# An antibody interface with a BrnT family toxin

The target is a bacterial toxin of the BrnT family. Its binding site is an acidic surface of helices, loops and short stretches of strand, and the binder is an antibody Fv.

Target: MPLYFFHWTEDIIEHLTLNGVSPDDFETVVMDEASEVTTSRSTGRPVRIGFTDDGRLLLCVFDWIDDQETEIEPRTAYEIHA

Starting design: VH: QVQLQESGPGLVKPSETLSLTCTVSGFSVSDFGLHWVRQAPGKGLEWLGVISLGGFTVYNTPFTSRLTISVDTSKNQFSLKLSSVTAADTAVYYCARLGSGYFDHWGQGTLVTVSS VL: EIVLTQSPDFQSVTPKEKVTITCRASQSIHSWLHWYQQKPDQSPKLLIKHASTLASGIPSRFSGSGSGTDFTLTINSLEAEDAATYYCQQSFRKPWTFGQGTKLEIK

Numbering is sequential along each chain. All structures and effects here are model predictions, untested by experiment.

## The heavy-chain loops around target Asp54

The first mutant, heavy S100N in CDR-H3, is predicted to improve binding over the start. Serine makes a backbone hydrogen bond to target Asp54. Asparagine keeps it, adds hydrogen bonds to target Arg56 and the Gly20 backbone, and rests against that arginine. The longer amide, both donor and acceptor, seems suited to bridging these segments. This becomes the running best.

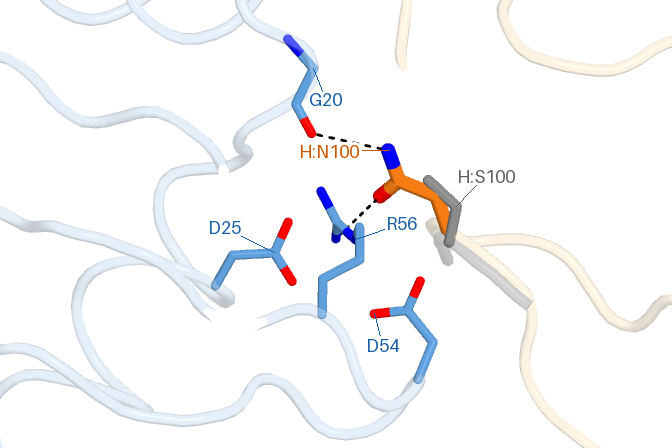
Heavy S100N, with the old side chain gray, the new one orange, and target Gly20, Asp25, Asp54 and Arg56 blue. Each close-up shows one of several predicted models, with close polar atoms joined by dashes; the description keeps to bonds found in a majority of the models.

With heavy G99L next door, predicted affinity decreases. Leucine, like glycine, only grazes target Asp54. Elsewhere, hydrogen bonds are both gained and lost, including the loss of heavy Asn100's bond to target Gly20, so the contacts offer no clear cause. Glycine stays.

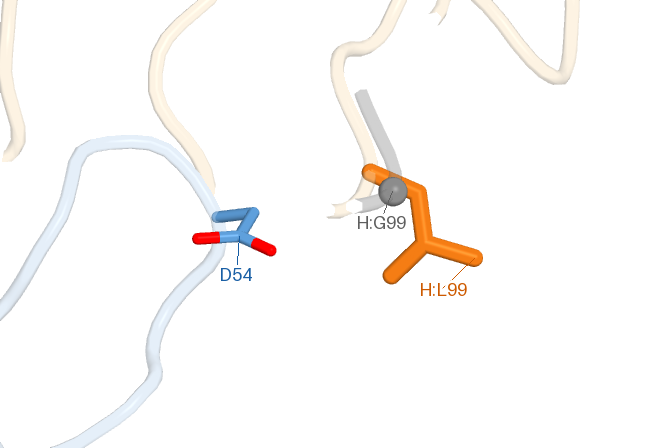
Heavy G99L beside target Asp54.

Heavy F32Y, in CDR-H1, leaves predicted affinity about the same. Either ring lies against target Asp54, and the hydroxyl finds no new partner. The running best is unchanged.

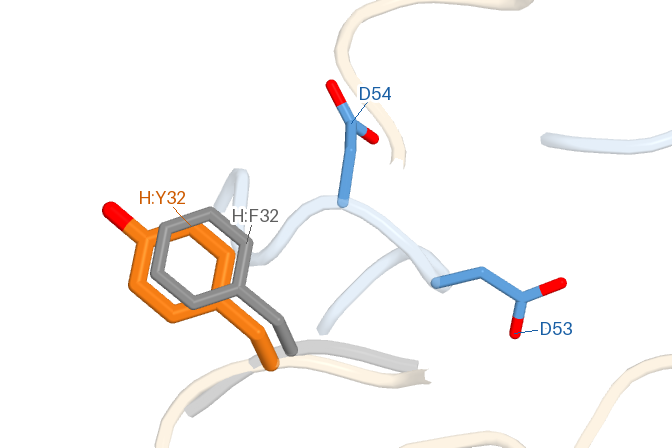
Heavy F32Y with target Asp53 and Asp54.

## The light-chain loops and the target helices

Light R93F, in CDR-L3, is expected to enhance affinity. Arginine's salt bridge with target Glu27 gives way to a ring packed against target Trp8, Pro23 and Glu27. Nearby, light Phe92 gains a backbone hydrogen bond with target Asp24, light Lys94 bonds to target Thr28, and light Trp96 trades its hydrogen bond to target Asp24 for packing. Covering this partly nonpolar patch is apparently worth more than pairing charges. The edit is carried forward.

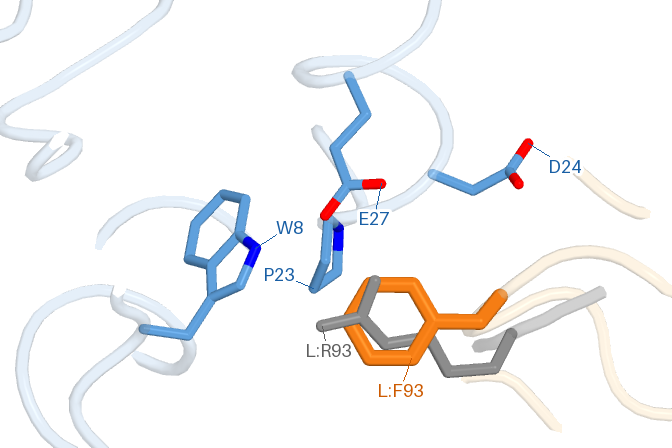
Light R93F among target Trp8, Pro23, Asp24 and Glu27.

The modelled interaction gets much weaker with light W32L in CDR-L1. Tryptophan hydrogen-bonds to target Thr17 and spreads across that residue, Gly20, Val21 and Ser22, of which leucine reaches only Ser22. Several heavy-chain packing contacts also go. This stretch probably needs the indole's broad face and NH donor, and tryptophan stays.

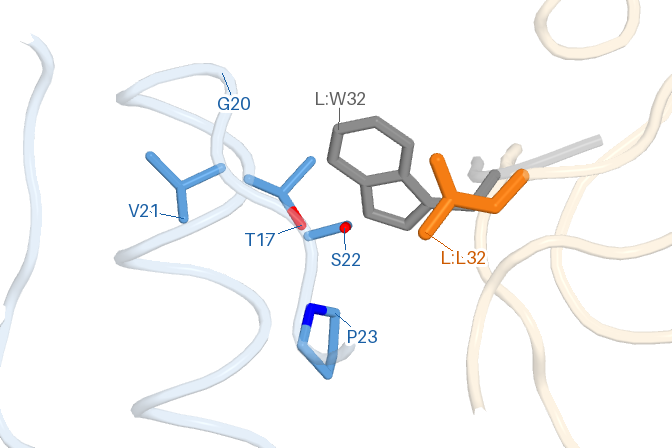
Light W32L facing target Thr17, Gly20, Val21, Ser22 and Pro23.

## The acidic surface shared by both chains

Heavy G33I/S52N/L53D, spanning CDR-H1 and CDR-H2, is predicted to impair binding severely. Heavy Ile33 packs against target Asp53 but loses glycine's backbone hydrogen bond to it, while heavy Asn52, like serine, hardly engages. At heavy 53, aspartate gives up leucine's contact with target Phe51 and finds no steady partner. Trading hydrophobic packing for negative charge looks costly on an acidic surface, though the edits cannot be separated. None is kept.

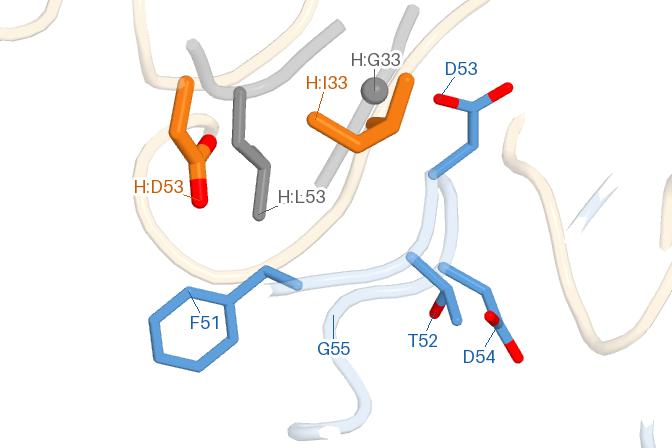
Heavy G33I/L53D beside target Phe51 through Gly55.

Predicted affinity also decreases sharply for light S28R/S91G/K94D, in CDR-L1 and CDR-L3. The original serines only brush the target, but light Lys94 forms salt bridges with target Asp24 and Asp53 and hydrogen-bonds to target Thr28. The mutant cannot be placed reliably, so its contacts are unknown. Repulsion from an aspartate between two target carboxylates is a plausible cause, although the other edits may contribute. The running best stands.

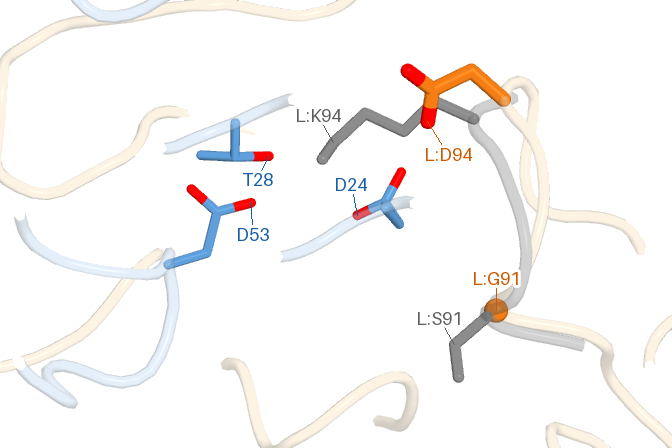
Light S91G/K94D, laid onto the earlier design's pose, with target Asp24, Thr28 and Asp53.

Light F93Y is expected to reduce affinity. Tyrosine still packs against target Pro23, but meets target Trp8 and Glu27 through hydrogen bonds in place of phenylalanine's packing. As with arginine here, polar contacts seem a poor exchange for nonpolar cover, perhaps because they require shedding water. Phenylalanine is retained.

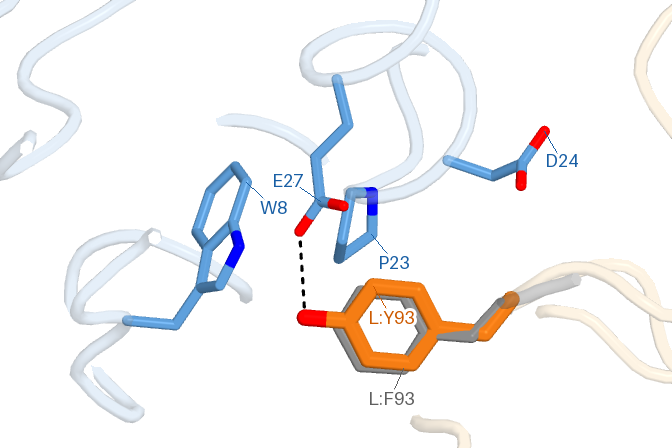
Light F93Y with target Trp8, Pro23, Asp24 and Glu27.

Back in CDR-H3, heavy G99N makes no appreciable difference to predicted binding and is not kept. Asparagine skims target Asp54 as glycine does, while heavy Phe32 loses its packing there. Heavy Asn100 again loses its bond to target Gly20, so that loss alone is unlikely to explain the leucine result.

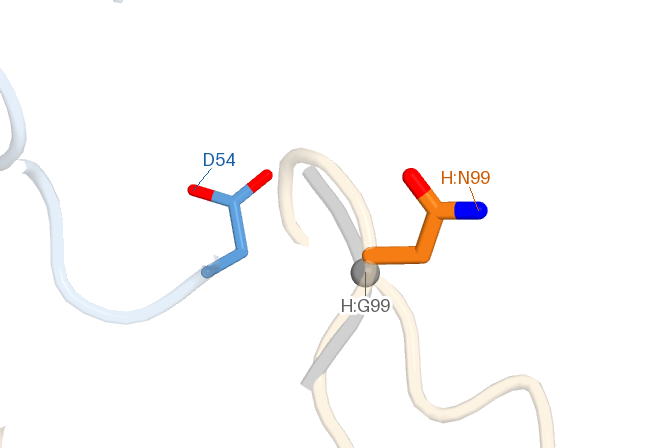
Heavy G99N beside target Asp54.

The modelled interaction gets stronger when heavy F32Y is combined with light S31I/W96Y. In CDR-L1, light Ile31 packs against target Thr17, which serine scarcely reached. In CDR-L3, light Tyr96 keeps tryptophan's packing against target Asp24 and adds a hydrogen bond. Heavy Tyr32 still lies against target Asp54. Elsewhere, heavy Ser52 gains a hydrogen bond to target Asp53, and heavy Leu98 loses its packing. Since heavy F32Y alone was neutral earlier, the light edits are the likelier contributors, though neither is isolated. All three join the running best.

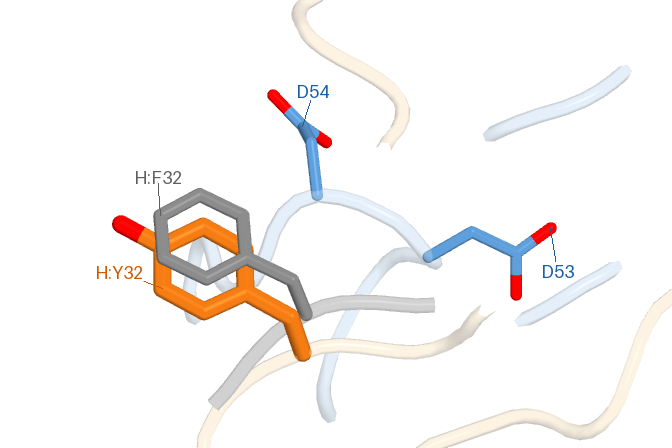
Heavy F32Y near target Asp53 and Asp54.

Heavy G33K/G99N with light F93I is predicted to impair binding. Heavy Lys33 keeps the backbone bond with target Asp53 and adds a salt bridge, while heavy Asn99 stays peripheral. Light Ile93, however, loses the ring's packing against target Trp8, Pro23 and Glu27, and heavy Ser52 and Asn100 each lose a hydrogen bond. These losses may outweigh the new charge pair, and the mutant is set aside.

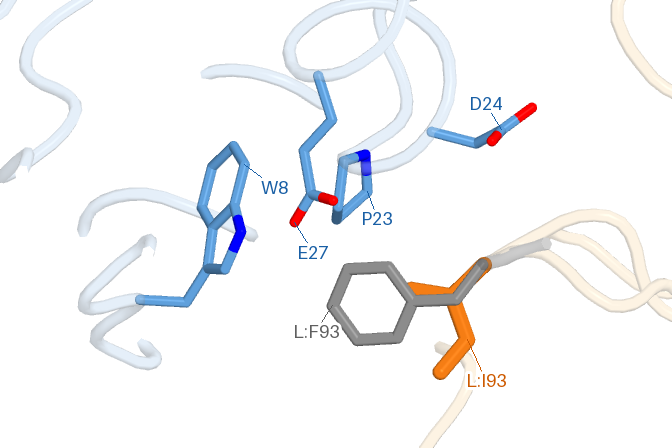
Light F93I with target Trp8, Pro23, Asp24 and Glu27.

## The flanks at CDR-H2 and CDR-L1

Predicted affinity holds about steady with heavy F56Y in CDR-H2. Phenylalanine rests on target Met1 and Asp32. Tyrosine keeps the latter contact and exchanges the former for a hydrogen bond to the target's Thr28 backbone. The trade appears even, and phenylalanine stays.

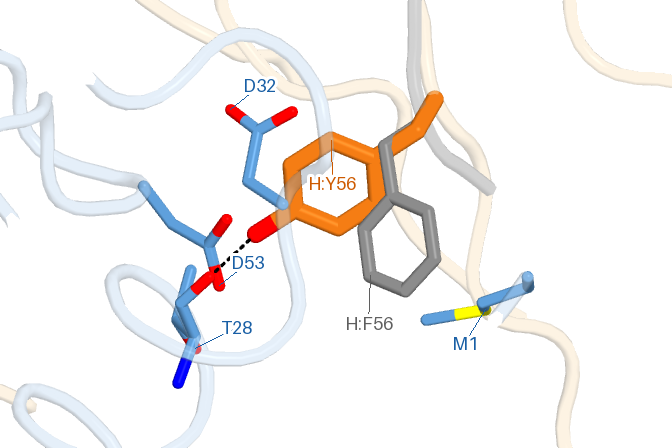
Heavy F56Y with target Met1, Thr28, Asp32 and Asp53.

Heavy G33D/F56M with light H30S is expected to reduce affinity greatly. Heavy Asp33 retains the backbone bond but puts a negative charge beside target Asp53, and heavy Met56 holds target Met1 without Asp32. In CDR-L1, light His30's hydrogen bond to target Glu10 and packing against Ile13 and Glu14 shrink to a serine hydrogen bond with Glu14. Heavy Ser52 and Leu53 also lose their contacts. Repulsion and lost packing probably both count, and the edits are dropped.

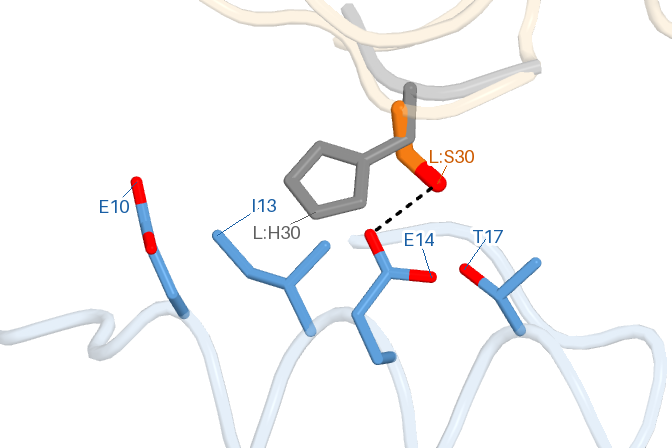
Light H30S facing target Glu10, Ile13, Glu14 and Thr17.

The modelled interaction is essentially unchanged by heavy S52G/G54R with light H30Y. Heavy Gly52 gives up serine's hydrogen bond to target Asp53, while heavy Arg54 reaches target Ala34 and Phe51, which glycine did not. Light Tyr30 keeps histidine's helix packing but not its bond to target Glu10. The added packing may offset the lost bonds, or those bonds may matter little. The running best stays as it is.

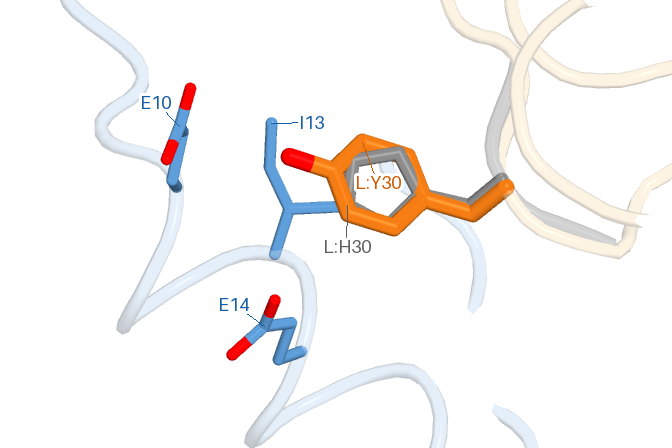
Light H30Y against target Glu10, Ile13 and Glu14.

For heavy L98S/G99R with light H30Y, predicted affinity decreases. Both CDR-H3 positions remain marginal contacts, with arginine forming no salt bridge to target Asp54, and light Tyr30 packs as in the previous mutant. Heavy Asn100 loses its bond to target Gly20, and light Lys94 its backbone bond to target Asp24. An indirect change in loop shape is possible, but the contacts do not settle it. These edits are not kept.

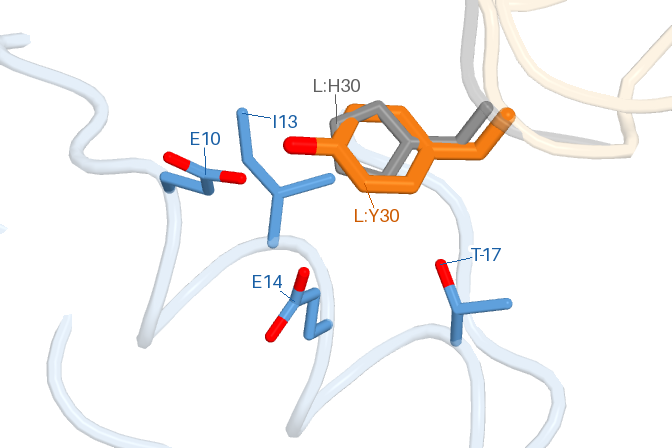
Light H30Y with target Glu10, Ile13, Glu14 and Thr17.

## The whole interface

The best design of the series carries heavy F32Y/S100N and light S31I/R93F/W96Y. It is predicted to bind far better than the start, with a confidently modelled interface.

Final design: VH: QVQLQESGPGLVKPSETLSLTCTVSGFSVSDYGLHWVRQAPGKGLEWLGVISLGGFTVYNTPFTSRLTISVDTSKNQFSLKLSSVTAADTAVYYCARLGNGYFDHWGQGTLVTVSS VL: EIVLTQSPDFQSVTPKEKVTITCRASQSIHIWLHWYQQKPDQSPKLLIKHASTLASGIPSRFSGSGSGTDFTLTINSLEAEDAATYYCQQSFFKPYTFGQGTKLEIK

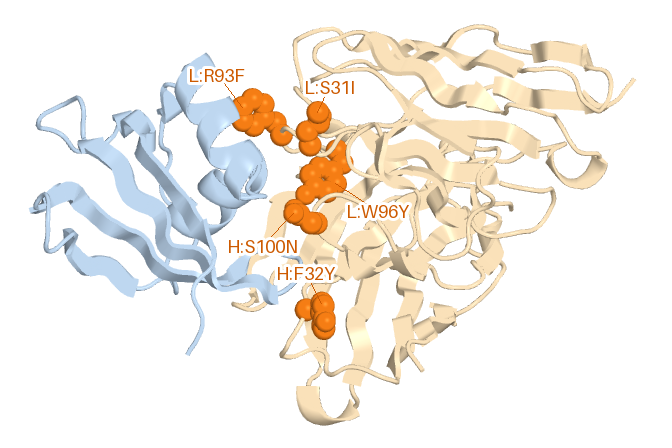
The final complex, with the target pale blue, the binder pale orange and side chains that differ from the start as orange spheres.

The predictions favor aromatic cover from the light chain: tryptophan at 32 across target Thr17 and Gly20 to Ser22, and phenylalanine at 93 against target Trp8 and Pro23. At heavy 100 they favor an amide that reaches target Arg56.

Less directly, the combined mutants support lysine at light 94 between target Asp24 and Asp53, isoleucine at light 31, tyrosine at light 96, a ring at light 30, and leucine at heavy 53 against target Phe51. No mutant replacing the glycines at heavy 33 or 99 improves predicted binding. The changes to avoid are new carboxylates near the target's aspartates and smaller side chains in place of well-packed rings. Even on this acidic target, the predictions do not favor a salt bridge at the expense of aromatic packing.